User: The target is a DinB-like domain-containing protein.

Target sequence: MIQSNISLETLLQSLQATRHALLSEVETLNDTDVNIRPRRDKWSIIQIMHHLHLVEQSITSALVYALQKREGKFVPFKDLQLTLDRTYKREAPQQMQPTETLMKKQHGIQLLEHSRQELLHTLHSIIDEKELCQNSLKHSIFQELSLYQWIQFLDLHEQRHLTQLKEAKHAILQR

Starting binder sequence: STEFVKALSQSGLAILLKKLAEATERARNAPPGSQEEKDLQELADATYEQLMIKMDEAIRNGQ

Structure prediction before any mutation:
Amino acid sequence: MIQSNISLETLLQSLQATRHALLSEVETLNDTDVNIRPRRDKWSIIQIMHHLHLVEQSITSALVYALQKREGKFVPFKDLQLTLDRTYKREAPQQMQPTETLMKKQHGIQLLEHSRQELLHTLHSIIDEKELCQNSLKHSIFQELSLYQWIQFLDLHEQRHLTQLKEAKHAILQR
Amino acid sequence: STEFVKALSQSGLAILLKKLAEATERARNAPPGSQEEKDLQELADATYEQLMIKMDEAIRNGQ
């Protein structure tokens, strides 16, 4: 059984825990801190938050598209963590950064809350949870992922950026 | 907010997000089997491909 013991509730609990940890990290920072880039080649905390928001919106839009088309199929469960570690470690950064994104901390939080609410509304519209595993979308790295693993991918991506955010916070606070 | 809308509208990803959402909704509301529905589905399909390319670029740049 490739996807035994998979549940939407477990996945949503993980998404909530990751987001809670991220918001807890920024709670004590002021507007100046969140906008400081720790180095010229590193993102500020606001830039990390804005990036997370855009990826969440993108995955939500992809889910809406898949739910309307219903042309996907069952695909085998993939080991997202192993493949993402190998892929992202080997590839050079591309020049696609938000141009000097400066915003108040609370605005960054509101972006994350808004995209999370859009995601949750989309997921709550799914009447039959089996569709998460029986519907799929093409992915540039994995060729095709079930809708369930698209949500897993979102959570893993946010976990990687939570680590990056903690490093930025540490660097900013020691300067 | 105005700063938020400006940041999104200047991003290729934000443009594709809006375009995909609109095409998908319009296709859902088009008469079933009509040429309008087919055209909107083709637009949504093409927009989805572009969105995935831009999302992958954004993720890679976050490394």

All structures and binding outcomes here are predictions from a modelled interface, not measurements.

What does Glu57→Arg do to the binder?

Expert: Predicted affinity is essentially unchanged. Glu57, on the binder's third helix, only grazes the target's Met96, and arginine finds no lasting partner. The binder settles a little differently, and its Asn61 loses both its hydrogen bond and its packing with Met96, apparently at little cost. The edit is not kept.

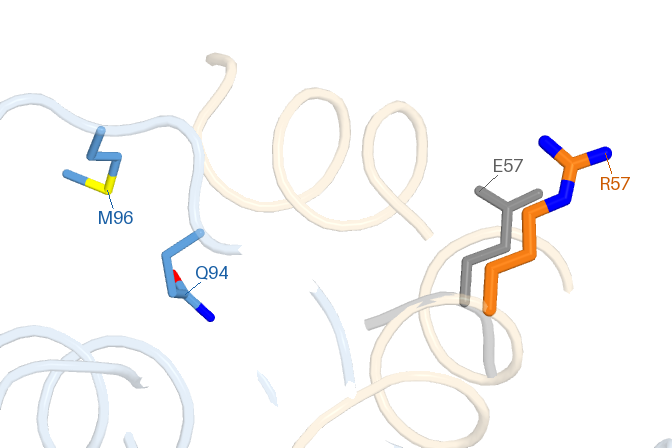
Glu57→Arg is shown near the target's Gln94 and Met96, with the old side chain gray, the new one orange and target residues blue. Throughout, dashed lines are the polar contacts of just the one model drawn; the text counts only contacts that most of the models share.

User: What about Asp45→Tyr?

Expert: The modelled interaction gets much weaker. Asp45, also on the third helix, hydrogen-bonds to the target's Tyr65 and forms a salt bridge with its Lys69. With tyrosine there, no reliable bound arrangement emerges, so new contacts cannot be read. Losing the negative charge is a plausible cause, perhaps compounded by the ring's bulk. The starting design stays.

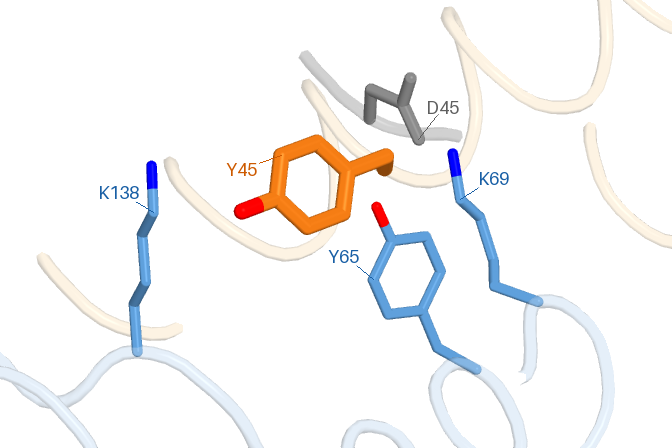
Asp45→Tyr is overlaid on the earlier design's pose, beside the target's Tyr65, Lys69 and Lys138.

User: And Ser11→Glu?

Expert: This is predicted to strengthen binding. Position 11 lies in the loop between the binder's first two helices, and neither side chain holds a consistent contact with the target. Elsewhere, the binder's Asn61 loses its hydrogen bond to the backbone of the target's Met96. The contacts do not explain the gain. Glu11 is carried forward in the best design so far.

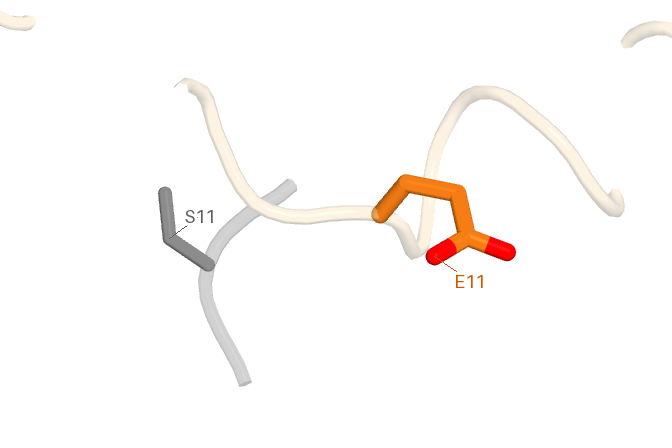
Ser11→Glu is shown with the old binder overlaid on the new pose and no target residue close enough to draw.

User: With Glu11 in place, how does Met52→Phe fare?

Expert: Predicted affinity is higher. Met52, on the third helix, rests against the target's Trp150, whereas phenylalanine lies along its Lys138, His139 and Ser140, where a strand runs into a loop. A flat, rigid ring may cover that stretch better than a flexible methionine can. The binder's Leu51 loses contact with the target's Ser58, but the balance is favorable and Phe52 is kept.

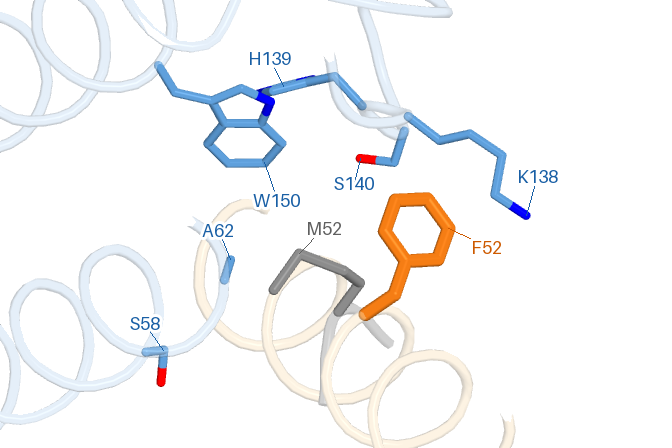
Met52→Phe is shown with the target's Lys138, His139, Ser140 and Trp150.

User: What happens with Gln63→Tyr?

Expert: The edit is predicted to boost binding. At this stage Gln63, the binder's C-terminal residue, only brushes the target's Arg160 and Gln164. Tyrosine settles against the target's Tyr88 and Arg160. An aromatic face suits both another ring and arginine's flat charged group, which may account for the gain in this setting. Tyr63 joins Glu11 and Phe52 in the best design so far.

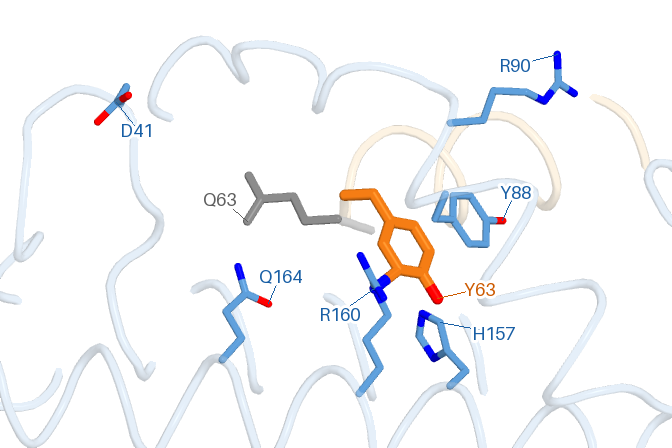
Gln63→Tyr is shown near the target's Tyr88, Arg160 and Gln164.

User: How about Tyr48→Phe?

Expert: Predicted affinity is far lower. Both rings sit on the third helix against the target's Ala62, Tyr65 and Leu137, so these contacts do not account for the drop. The chemical difference is tyrosine's hydroxyl. In the starting design Tyr48 hydrogen-bonds to the backbone of the target's Lys138, hinting at a polar role, though that bond is not evident just before this edit. Tyr48 stays.

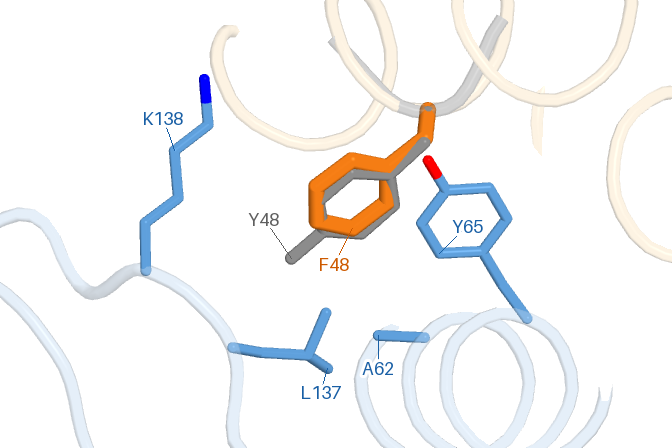
Tyr48→Phe is shown among the target's Ala62, Tyr65, Leu137 and Lys138.

User: What does Leu20→Val do?

Expert: The modelled interaction is about as strong as before. Leu20, on the binder's second helix, lies against the target's Ser61 and Tyr65, while the shorter valine only just reaches Ser61. The binder's Ala44 also loses touch with Tyr65. A smaller branched hydrophobic group seems adequate despite the thinner contact, but it offers no advantage, so leucine remains.

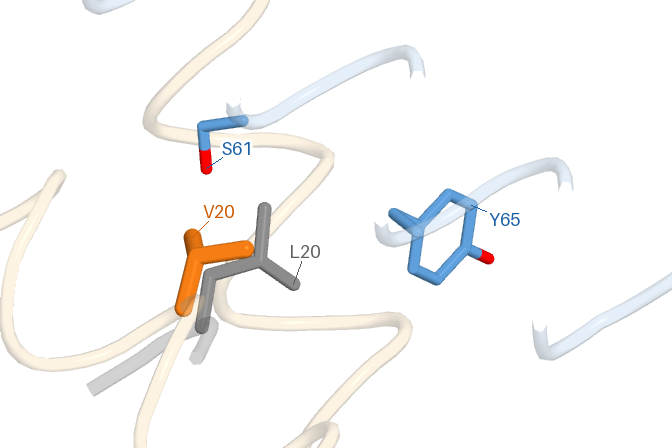
Leu20→Val is shown beside the target's Ser61 and Tyr65.

User: And Gly62→Glu?

Expert: It is predicted to weaken binding. Gly62, at the end of the third helix, lightly touches the target's Trp43, His51, His161 and Gln164. Glutamate leans on His161, and the binder's Asp56 gains packing with the target's Ser140. However, the binder's Met55 loses the target's Ile59, the binder's Ile59 loses the target's Val55, and the binder's Arg60 loses its salt bridge to the target's Glu91. A side chain in this close space may push the helix off its seat. Glycine is retained.

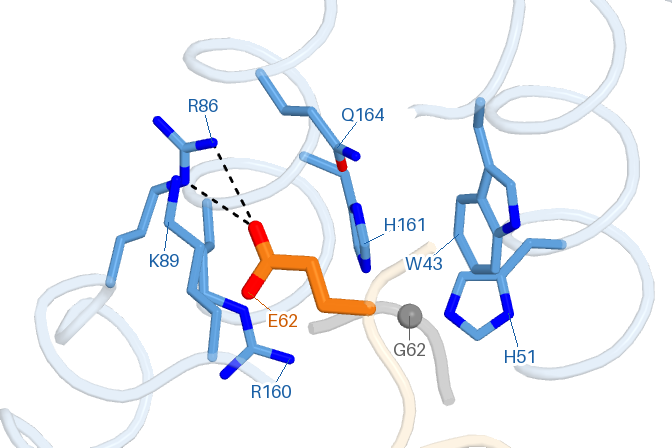
Gly62→Glu is shown with the target's Trp43, His51, His161 and Gln164.

User: How does Gln10→Met turn out?

Expert: Predicted affinity is lower. Gln10, on the binder's first helix, has no stable contact with the target. Methionine reaches the target's Leu54, a reasonable hydrophobic pairing, but the salt bridge between the binder's Arg60 and the target's Glu91 disappears. That distant loss may outweigh the new contact, although the link is uncertain. The edit is dropped.

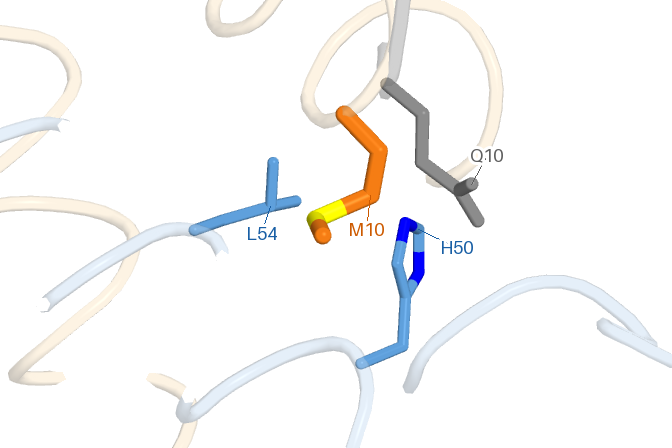
Gln10→Met is shown near the target's His50 and Leu54, with the old binder overlaid on the new pose.

User: What about Arg60→Ile?

Expert: The modelled interaction gets weaker. Arg60, late in the third helix, pairs its positive charge with the target's Glu91. Isoleucine cannot do that and instead rests on the target's Ser140 and Ile141, while the backbone of the binder's Tyr63 gains a hydrogen bond to the target's Gln164. These additions apparently do not replace a long, charged side chain. Arg60 stays.

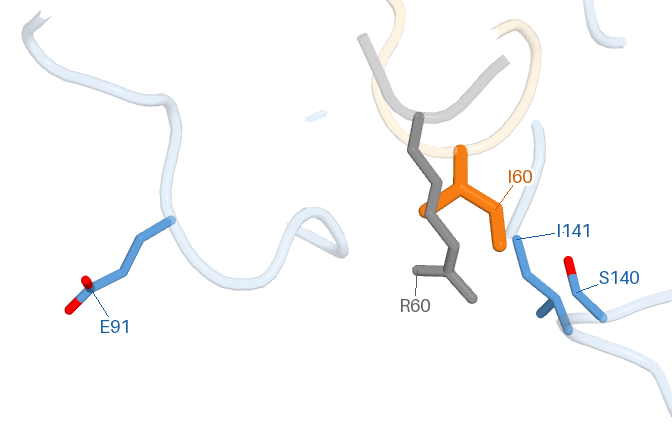
Arg60→Ile is shown with the target's Glu91, Ser140 and Ile141.

User: What comes of Leu51→Phe?

Expert: The modelled interaction gets stronger. Leu51, on the third helix, now only skims the target's Ser58 and Ser61. Phenylalanine makes firm contact with Ser58, and the binder's Met55 gains contact with the target's Ala62. Small serines leave room on that target helix, and the larger ring probably fills it better. The best design so far now carries Glu11, Phe51, Phe52 and Tyr63.

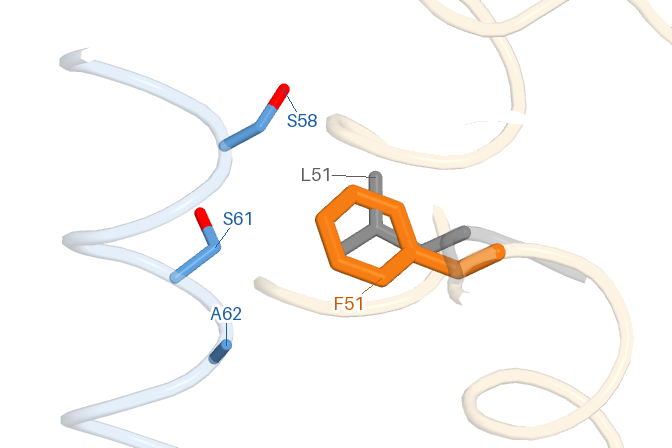
Leu51→Phe is shown against the target's Ser58, Ser61 and Ala62.

User: What if the binder's end is changed back, with Tyr63→Gln?

Expert: Predicted affinity hardly moves. In the current design Tyr63 lies against the target's His161, while glutamine makes only glancing contact with its Arg160 and His161. The binder's Leu13 also loses the target's Leu54. Tyrosine's earlier advantage therefore seems to depend on the surrounding design, as its changed partners suggest. With nothing gained, Tyr63 stays.

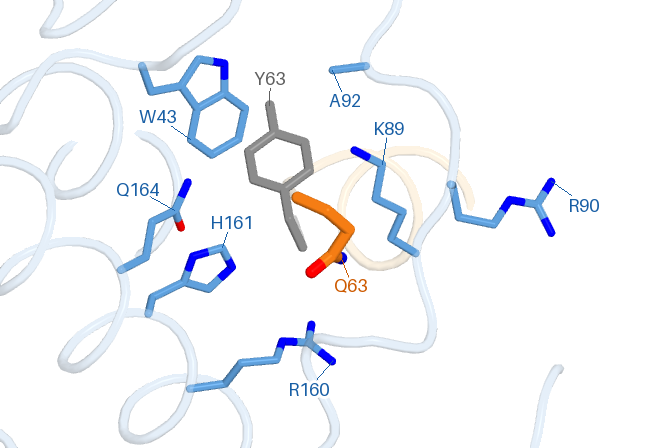
Tyr63→Gln is shown near the target's Arg160, His161 and Gln164.

User: And Leu20→Ala?

Expert: This is predicted to diminish binding sharply. Leucine covers the target's Ser61 and Tyr65, and with alanine the binder has no dependable placement from which to read contacts. Since valine was tolerated earlier, the position seems to need some hydrophobic bulk, whether to meet the target or to support the binder's own helices, and a methyl group is too little. Leu20 is retained.

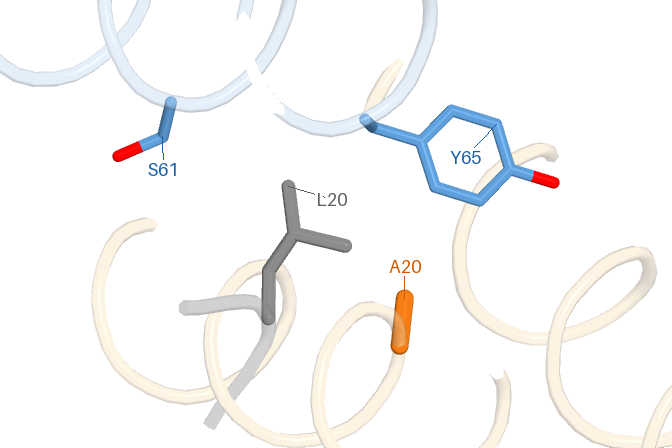
Leu20→Ala is shown beside the target's Ser61 and Tyr65.

User: How does the binder's Ile59→Trp fare?

Expert: Predicted affinity falls a long way. Isoleucine, on the third helix, fits against the target's Val55 and Phe153. Tryptophan keeps Phe153, leaves Val55 and reaches the target's His139 and Ile141, with backbone hydrogen bonds to its His157 and Arg160. Those additions do not explain the fall, though the large ring may simply be unable to sit where the compact side chain does. The edit is rejected.

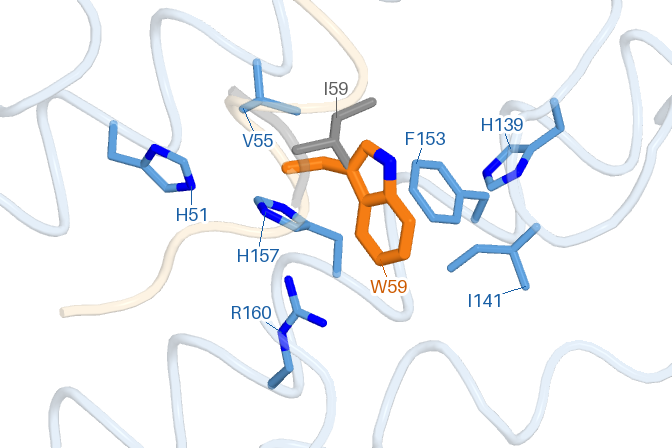
Ile59→Trp is shown among the target's Val55, His139, Ile141, Phe153, His157 and Arg160.

User: What about Tyr63→Trp?

Expert: The modelled interaction stays about level. Tryptophan leaves the target's His161 and spreads over its Thr83, Tyr88, Lys89, Arg90, Ile141, Phe153 and Arg160, with a backbone hydrogen bond to Arg160. Meanwhile the binder's Leu17 loses the target's Ser58. Glutamine, tyrosine and tryptophan all perform similarly in this design, suggesting a mobile chain end whose extra contacts count for little. Tyrosine remains.

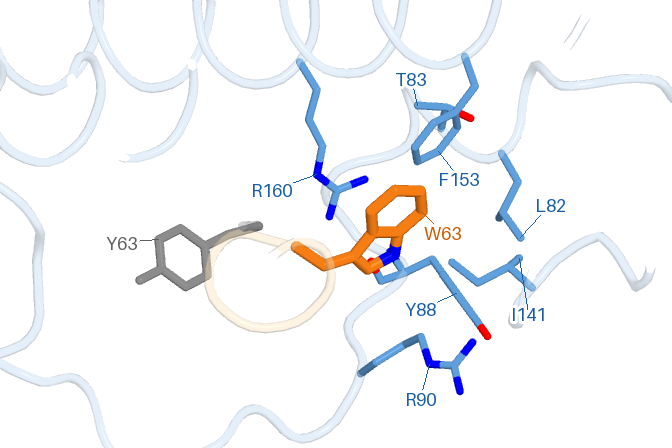
Tyr63→Trp is shown with the target's Thr83, Tyr88, Arg90, Ile141, Phe153 and Arg160.

User: What does Asp45→Asn do?

Expert: It is predicted to weaken binding greatly. Asparagine keeps the hydrogen bond to the target's Tyr65 but cannot form the salt bridge with its Lys69, and the binder's Leu17 slips off the target's Ser58. Asparagine is nearly the same size as aspartate, so this points to the negative charge, which tyrosine also lacked. Asp45 stays.

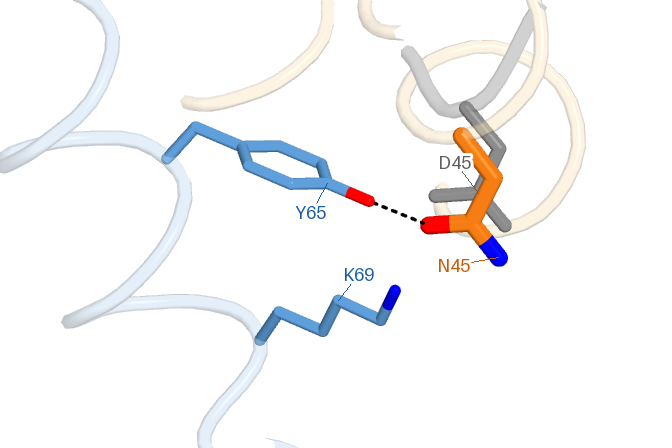
Asp45→Asn is shown beside the target's Tyr65 and Lys69.

User: And Ala44→Val?

Expert: The design has lower predicted affinity. Both side chains touch the target's Tyr65 from the third helix. With valine, however, the binder's Leu20 loses the target's Ser61 and Tyr65, and its Leu13 loses the target's Leu54. The added bulk may prop the second helix away from the surface. Alanine is kept.

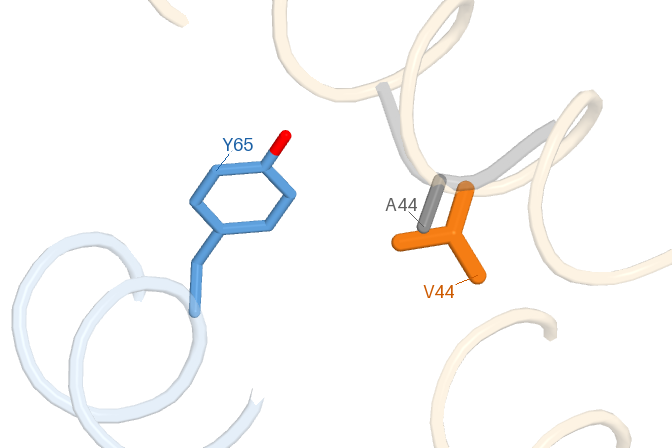
Ala44→Val is shown against the target's Tyr65.

User: Which design is best overall?

Expert: The one carrying Ser11→Glu + Leu51→Phe + Met52→Phe + Gln63→Tyr. Its predicted affinity is far higher than the starting design's, and its interface is modelled with confidence.

Final binder sequence: STEFVKALSQEGLAILLKKLAEATERARNAPPGSQEEKDLQELADATYEQFFIKMDEAIRNGY

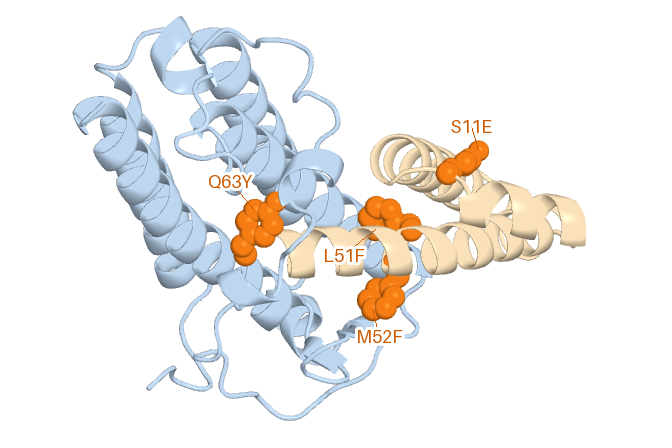
The whole final complex is shown with the target pale blue, the binder pale orange and the side chains that differ from the start as orange spheres.

User: What does this target want from a binder?

Expert: The predictions favor a binder whose second and third helices lie along the target helix running from Leu54 to Lys69. Around the target's Tyr65, they favor small Ala44, Tyr48 with its hydroxyl, a medium hydrophobic side chain at binder position 20, and negatively charged Asp45 facing the target's Lys69.

Further along, they favor the binder's Phe51 over the target's Ser58, its Phe52 against the target's Lys138 and His139, and its compact Ile59 against the target's Val55 and Phe153. The binder's Leu13, Leu17 and Met55 add hydrophobic contact, though no edit tests them. Arginine is preferred to isoleucine at binder position 60, where it ends up hydrogen-bonded to the target's Ser140. Glu11 helps for reasons the contacts do not reveal, and position 63 is permissive in the final design.

The predictions disfavor removing the charge at binder position 45 or the hydroxyl at 48, shrinking 20 to alanine, adding bulk at 44, 59 or 62, and placing methionine at 10. New contacts are not enough in themselves, since several edits that make them lower the predicted affinity.